Side-chain swaps in a nanobody against pyridoxal kinase

The target is pyridoxal kinase from Enterococcus.

Target sequence: MERKKEGGRMKKKVLTIGGSDPFAGGGIQTDLKTFENHQQFGLSILTSIVTSNEGQFEIHSLTHELLDQQLLSLDEVILAAIKIGLLTELDHIKQVKGFLEAHPTIPVIFDPVLVMKESNTLRNHALIEGFMTDLAPLATVMTPNLDEAEQLAKQSITNKETLTKAAKKLSQLSGGAVVIKGGSRLAGPDAIDCLAIGEKVTYFQRAKQTNQFENGAGCAFSASLAAQLADEVPLEQAVRQAKEYVYQGLQTGIEVAPNFGSFWHRSSI

Starting nanobody, numbered sequentially rather than by an antibody scheme: QLQLVESGGGLVQAGGSMRLSCAASRNIPKYEVGWHRQAPGKQRELVAKIDGTTTKYADSVKGRFTISRDNTKNTVYLQMNSLKVEDTAVYYCAARIVGLEPEYWGQGTQVTVSS

Predicted complex (target, then binder):
């Protein structure tokens, strides 16, 4: 007996793989909220737990075995898209690579998160190598911010021309699409994001916002893409809608703790 | 840009077998890849497509042709068995990233089936 789908859209299962953030200023918490706001059933696999104490945060990676047990738990689940967020261990990159190779028919949104400046310089170089060797070739779209894009592309980004050059280079290296989230760092009145698919380039511009609620915005952007690609929304349209989603959530954010403002797209129930 | 190069075409007698190869210039695990053909005076048609491990075939070739991929060699194959004169065509490899629209095409390889 075939069930009718009249009057409603069928929700799909969308997976996020990443870190847990107790402030929900990013991490799987932001991803799951974003999936819900896009009418998708969110699933999560945890790679790390982030803790924060007086402005210092630490990343506590899960064991290789515990990551494997979570991946195995989802082995029979039919997924419509996968978002990859924070990965801090080289062996986690290999484990996630294997999982992606077992799901070759669905979109993969890779947010190549690079954490912490100082203590992670050598670790960041190793992570960059692993990201570009093992995960980028499997990603439908990568969503680096400017700093991540500079490190992954090994190029400075100081203006629209260099932004475009880096996006094209990363698209060529990965073989997929790249959206560099320009944010407010580039000069001028607009925040500029650059989408490259090979040599095809599209820009997305919106007036910069002075905003205390920006924590989680980058994660929300990539999670929005995952939720939309699960519904086969064309990537350029998905980027426009994700940018609007983030813009709205920046206007309705919440102060989670003193001096910690977070993105929040307030749902009506 | 992804570059695709077909090889393995040529002349074969009806009832014979042939394997075409499509070599890609980079890793293609996220690509769906298809073989198309264009017979003289006809429109290009899809012959076979592979997306991960899922395959699809034109009715005219089901049971005779098999598409497969080897991601370690960045290559997609079309095994053609029980060839017929009407299989004579230029065969093209095409690929696109799963979930995206842009397609990449090879230059084609001629297959000629003689009676």
């Amino acid at each position: 007996m075939e069930r009718k789908k009249e009057g409603g859209r069928m929700k799909k299962k969308v997976l996020t793989i990443g870190g847990s953030d107790p402030f929900a200023g990013g991490g799987i918490q932001t991803d799951l909220k974003t999936f819900e706001n896009h009418q998708q059933f969110g699933l999560s696999i945890l790679t790390s737990i982030v803790t924060s104490n007086e402005g210092q945060f630490e990343i506590h990676s899960l064991t290789h075995e515990l990551l494997d047990q979570q991946l195995l738990s989802l082995d029979e689940v039919i997924l419509a898209a996968i978002k990859i967020g924070l990965l801090t261990e080289l062996d986690h990159i290999k484990q996630v690579k294997g999982f992606l190779e077992a799901h070759p028919t669905i979109p993969v949104i890779f947010d190549p998160v690079l954490v912490m400046k100082e203590s992670n310089t050598l670790r960041n170089h190793a992570l960059i190598e692993g990201f570009m060797t093992d995960l980028a070739p499997l990603a439908t779209v990568m969503t680096p911010n400017l700093d991540e894009a500079e490190q992954l592309a090994k190029q400075s980004i100081t203006n629209k021309e260099t932004l475009t050059k880096a996006a094209k280079k990363l698209s060529q290296l990965s073989g997929g699409a790249v959206v560099i989230k320009g944010g407010s760092r580039l000069a001028g009145p607009d925040a500029i994001d650059c989408l490259a698919i090979g040599e095809k380039v599209t820009y997305f511009q919106r007036a910069k916002q002075t905003n205390q609620f920006e924590n989680g915005a980058g994660c929300a952007f990539s999670a929005s893409l995952a939720a939309q690609l699960a519904d086969e929304v064309p990537l350029e349209q998905a980027v426009r809608q994700a940018k609007e989603y983030v813009y709205q959530g920046l206007q309705t954010g919440i102060e989670v703790a003193p001096n910690f403002g977070s993105f929040w797209h307030r749902s009506s129930i | 840009q992804l570059q695709l190069v077909e090889s393995g075409g040529g002349l074969v007698q009806a009832g014979g077998s042939m394997r075409l190869s499509c070599a890609a210039s980079r890793n293609i695990p996220k690509y769906e890849v298809g073989w198309h053909r264009q017979a003289p005076g006809k429109q290009r048609e899809l012959v076979a497509k592979i997306d991960g491990t899922t395959t699809k075939y034109a009715d005219s070739v089901k049971g005779r042709f098999t598409i497969s991929r080897d991601n370690t060699k960045n290559t997609v194959y079309l095994q053609m068995n029980s060839l017929k004169v009407e299989d004579t065509a230029v065969y093209y490899c095409a690929a696109r990233i799963v979930g995206l629209e842009p397609e990449y095409w090879g230059q084609g390889t001629q297959v000629t089936v003689s009676s």

Nothing here has been assayed, so every structure and every effect on binding is a model's prediction.

Problem 1. The nanobody's K30, in CDR1, hydrogen bonds to the backbone of target P137, A139 and S174 and rests against P137, L138 and G175. Is the K30N mutant an improvement over the starting design? Solution. No, it is a predicted step backward. The mutant cannot be placed on the target with confidence, so its contacts are unknown. Asparagine is shorter than lysine and uncharged, and probably cannot reach the same group of backbone oxygens. The starting design remains the parent sequence.

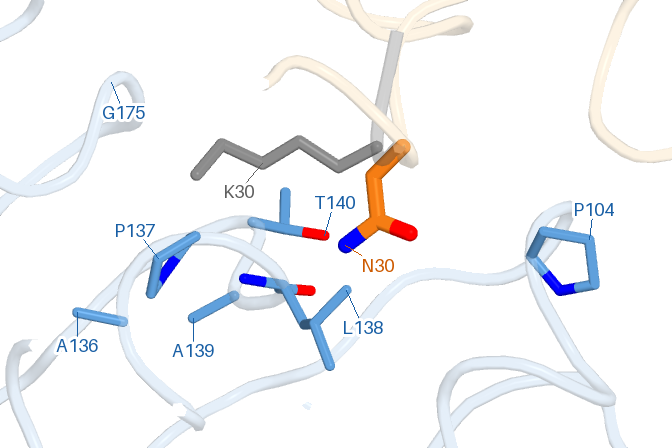
K30N laid onto the parent's pose near target P137, A139 and G175, with the old side chain gray, the new one orange and target residues blue. Throughout, dashed lines are the polar contacts of just the one model drawn; the description keeps to bonds found in a majority of the models.

Problem 2. Arginine keeps the positive charge that binder K30 brings to the backbone of target P137, A139 and S174. In which direction does K30R push binding? Solution. Downward, in the prediction, and again no reliable pose emerges. Charge alone seems insufficient: lysine's compact tip may fit among these oxygens in a way that arginine's broad, flat one cannot. K30 stays.

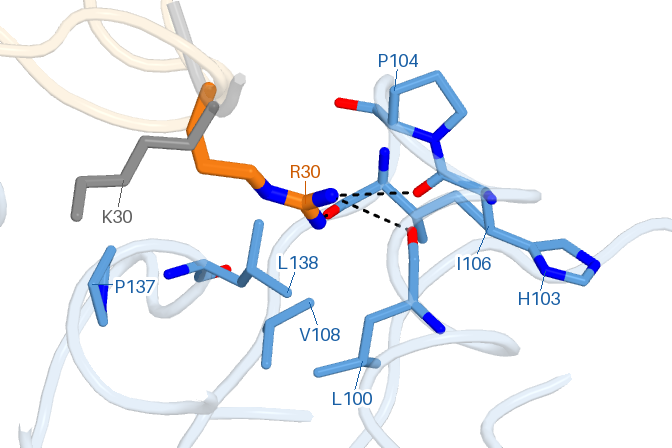
K30R, shown with target H103, P104, I106, P137 and L138.

Problem 3. Next door in CDR1, the binder's P29 lies against target L138. Tighter or looser binding after P29I? Solution. Tighter, as modelled. I29 touches target E101 and P104 instead. Elsewhere, binder D51 gains a hydrogen bond to target T105, while binder V98 loses its contact with that residue. Isoleucine may help by extending farther across the surface, by freeing the loop from proline's ring, or both. P29I enters the parent sequence.

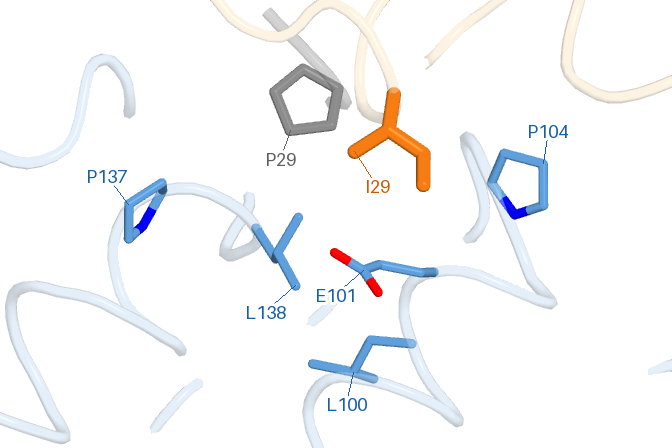
P29I, shown with target E101, P104 and L138.

Problem 4. In CDR3, binder P102 touches I197, a loop residue of the target. Weaker or stronger: the binder with P102Y? Solution. Stronger, by prediction. Y102 still meets I197, and its large ring plausibly covers that nonpolar side chain better. The benefit could also be indirect: binder Q1 now reaches target G198, and binder V98 meets target T105 and I106. Against that, binder D51 loses its hydrogen bond to T105 and binder L100 leaves target A177. The swap is carried forward.

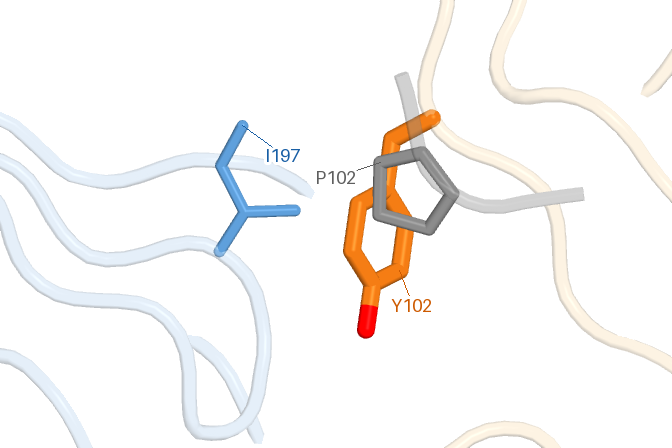
P102Y, shown with target I197.

Problem 5. With P29I and P102Y in place, binder K30 hydrogen bonds to the backbone of target A136, P137, A139 and S174. True or false: the K30N mutant binds less tightly than the parent sequence does. Solution. True, it is predicted to bind far less tightly, and it has no trustworthy pose. Those target residues lie where two helices end, an arrangement that typically exposes carbonyl oxygens and welcomes a positive charge. A short, neutral amide is probably a poor substitute there. The swap is dropped.

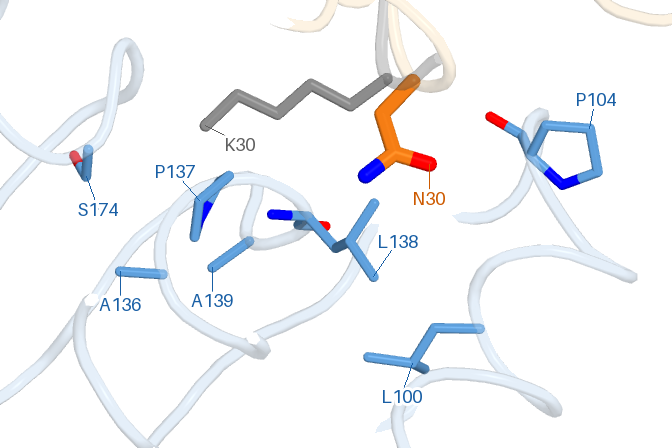
K30N laid onto the parent's pose, with target A136, P137, A139 and S174.

Problem 6. Binder Y102 leans on target I197. If you try Y102E, what outcome for binding do you anticipate? Solution. A predicted decline. E102 keeps touching I197 and forms a salt bridge with target K200. Binder Q1 trades its contact with target G198 for a backbone hydrogen bond to Q172, binder E101 meets target P234, and binder V98 loses target I106. A salt bridge near solvent often earns little, and here it may not repay the cost of putting a charge beside nonpolar I197. Y102 stays.

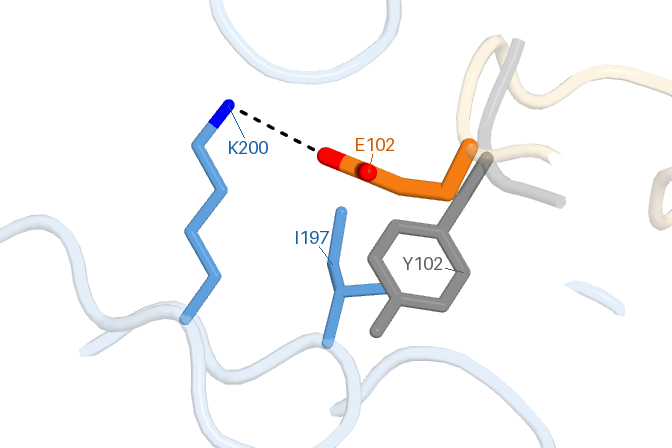
Y102E, shown with target I197 and K200.

Problem 7. Besides making its hydrogen bonds, binder K30 lies along target P137, L138 and G175. Is the K30I mutant, with a purely nonpolar side chain, an improvement over the parent sequence? Solution. No, it is a large step backward in computed binding. The model finds no dependable placement for it. Isoleucine's side chain cannot donate hydrogen bonds, so it would presumably leave the target's backbone oxygens without a partner. The parent sequence is unchanged.

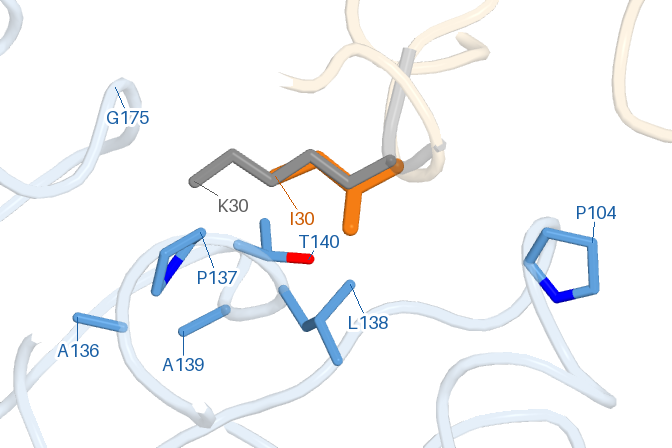
K30I laid onto the parent's pose, with target P137, L138, A139 and G175.

Problem 8. The binder's I97, in CDR3, sits against target loop residues T140 and G176. In which direction does I97K push binding? Solution. Upward, and the predicted gain is large. K97 hydrogen bonds to the backbone of target P137, A139 and S174 and touches G175, taking over the site that K30 held. Binder K30 now bonds to the backbone of target H103 and I106. Binder L100 gains target G176, while binder Q1 and Y102 lose target G198 and I197, respectively. The likely advantage is that the two lysines now engage separate patches of backbone. I97K joins the parent sequence.

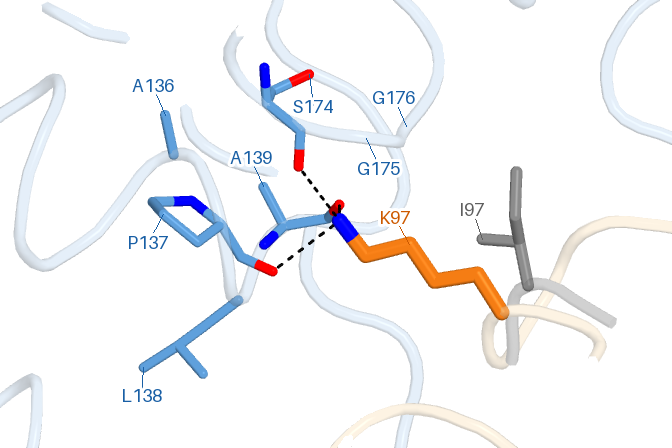
I97K, shown with target P137, A139, S174, G175 and G176.

Problem 9. In its new place, binder K30 bonds to the backbone of target H103 and I106 and touches P104 and L138. Tighter or looser binding after K30N this time? Solution. Neither, really; predicted binding is about the same. N30 keeps the contact with P104 and hydrogen bonds to the backbone of target P137 and L138. With K97 serving the helix ends, position 30 apparently no longer needs lysine's reach and charge. The cost of a swap thus depends on the rest of the binder. The parent sequence keeps K30.

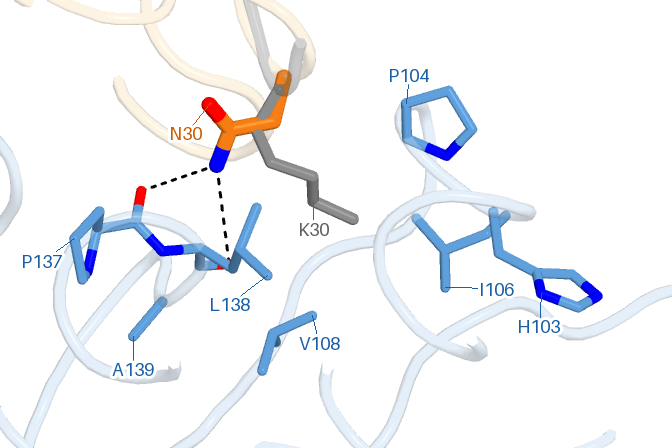
K30N, shown with target H103, P104, I106, P137 and L138.

Problem 10. Binder K30 still engages the backbone of target H103 and I106. Weaker or stronger: the binder with K30R? Solution. Weaker, according to the model. R30 bonds to the backbone of target L100, H103, I106 and L138 and keeps touching P104 and L138, while binder Y102 picks up target I197 and G198. These richer contacts do not explain the loss. Arginine may pay for them in crowding or in shed water. The mutant is set aside.

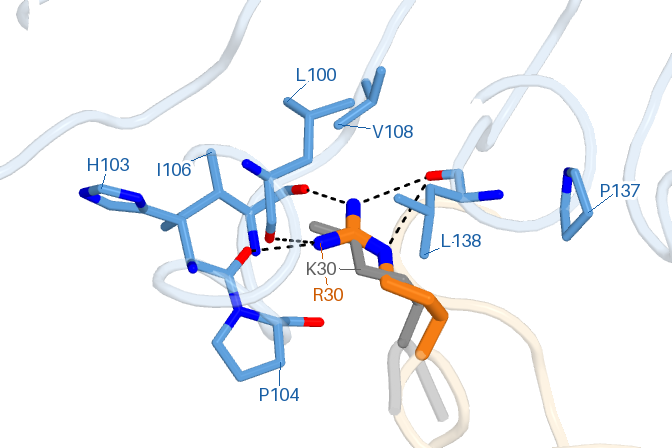
K30R, shown with target L100, H103, I106 and L138.

Problem 11. Binder V98, in CDR3, nestles against target T105, I106 and P107, and its backbone hydrogen bonds to target T140. True or false: the V98L mutant binds less tightly than the parent sequence does. Solution. True, and by a wide predicted margin. L98 retains all those partners. Binder K30 adds a bond to the backbone of target L100, and binder D51 loses touch with target T105. So small a change in contacts hardly accounts for the drop; perhaps the space suits compact, beta-branched valine and takes the longer leucine only with strain. V98 stays.

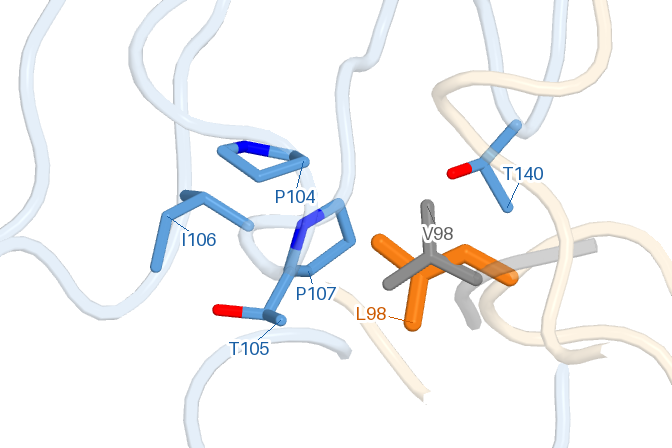
V98L, shown with target T105, I106, P107 and T140.

Problem 12. In CDR2, binder D51 rests on target T105. If you try D51N, what outcome for binding do you anticipate? Solution. Essentially no change in the prediction. N51 also rests on T105. The swap removes a charge while preserving size and shape, which suggests that the charge matters little here. The parent sequence retains D51.

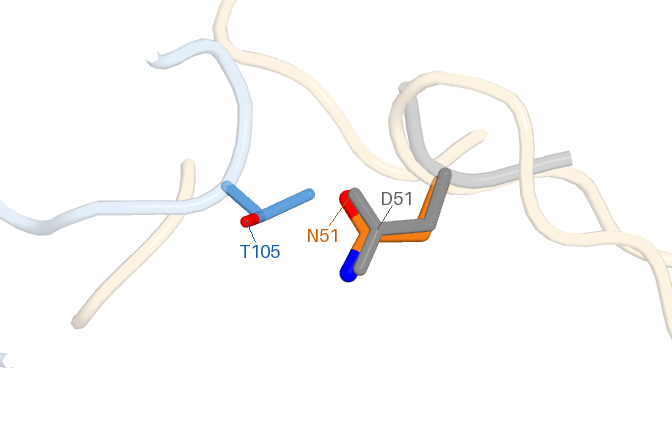
D51N, shown with target T105.

Problem 13. Binder K97 hydrogen bonds to the backbone of target P137, A139 and S174 and lies beside G175. Is the K97L mutant an improvement over the parent sequence? Solution. No, modelled binding takes a step backward. L97 only grazes target A139, T140, G175 and G176. Like the original isoleucine, leucine offers the backbone oxygens neither a donor nor a charge, which probably explains why both trail lysine. K97 is kept.

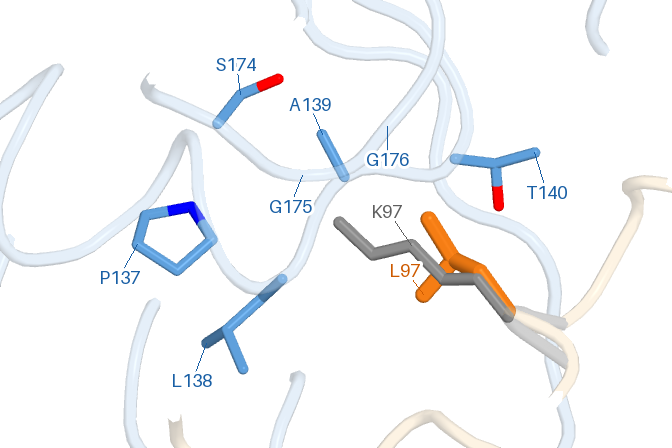
K97L, shown with target P137, A139, T140, S174 and G175.

Problem 14. Binder K30 combines polar bonds to the backbone of target H103 and I106 with packing against P104 and L138. In which direction does K30F push binding? Solution. Steeply downward, as computed. F30 contacts target L100, E101, P104 and L138 but loses the hydrogen bonds, and binder I29 no longer touches target E101. Since asparagine is tolerated in this background, the trouble is probably less the missing charge than a bulky ring that cannot hydrogen bond and may displace its neighbour. The swap is not kept.

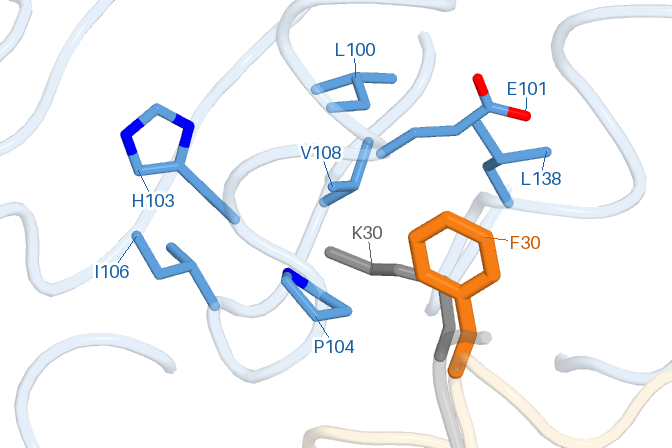
K30F, shown with target L100, E101, P104 and L138.

The best design overall is the mutant from Problem 8, which carries P29I, I97K and P102Y. It is predicted to bind far better than the starting nanobody, and its interface is modelled with confidence.

Final sequence: QLQLVESGGGLVQAGGSMRLSCAASRNIIKYEVGWHRQAPGKQRELVAKIDGTTTKYADSVKGRFTISRDNTKNTVYLQMNSLKVEDTAVYYCAARKVGLEYEYWGQGTQVTVSS

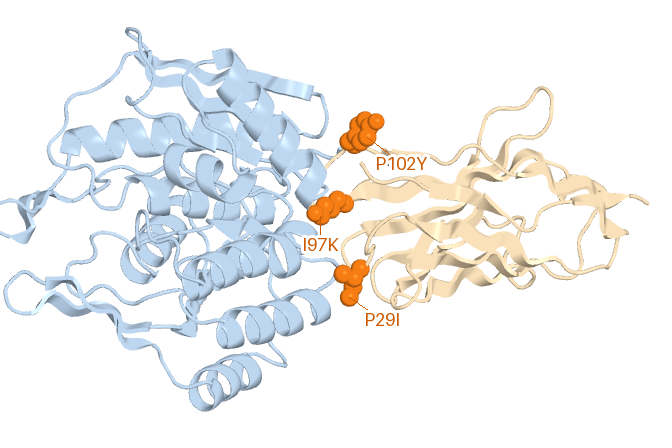
The whole final complex, with the target pale blue, the binder pale orange and the side chains of I29, K97 and Y102 as orange spheres.

What, then, does this target want from a binder? Above all, the predictions favor hydrogen-bond donors aimed at its exposed backbone. The central one is a lysine at the helix ends around target P137, A139 and S174, best supplied from binder position 97. That frees position 30, where lysine or asparagine then serves about equally. Binder R26 bonds to the backbone of target Q172, L173 and S174, and binder Y31 to that of G175, though neither position is varied here.

Around these polar contacts, the predictions favor nonpolar side chains of suitable size: isoleucine at binder position 29, and valine at 98 against target T105, I106 and P107. Binder L100, also untested, packs against target T140, G176, A177 and L235. Tyrosine is preferred to proline or glutamate at binder position 102, although its contact with target I197 is absent from the final model, and position 51 accepts aspartate or asparagine. In the binder, the predictions argue against isoleucine or leucine at 97, leucine at 98, arginine or phenylalanine at 30, and replacing K30 while it is the only lysine at the helix ends.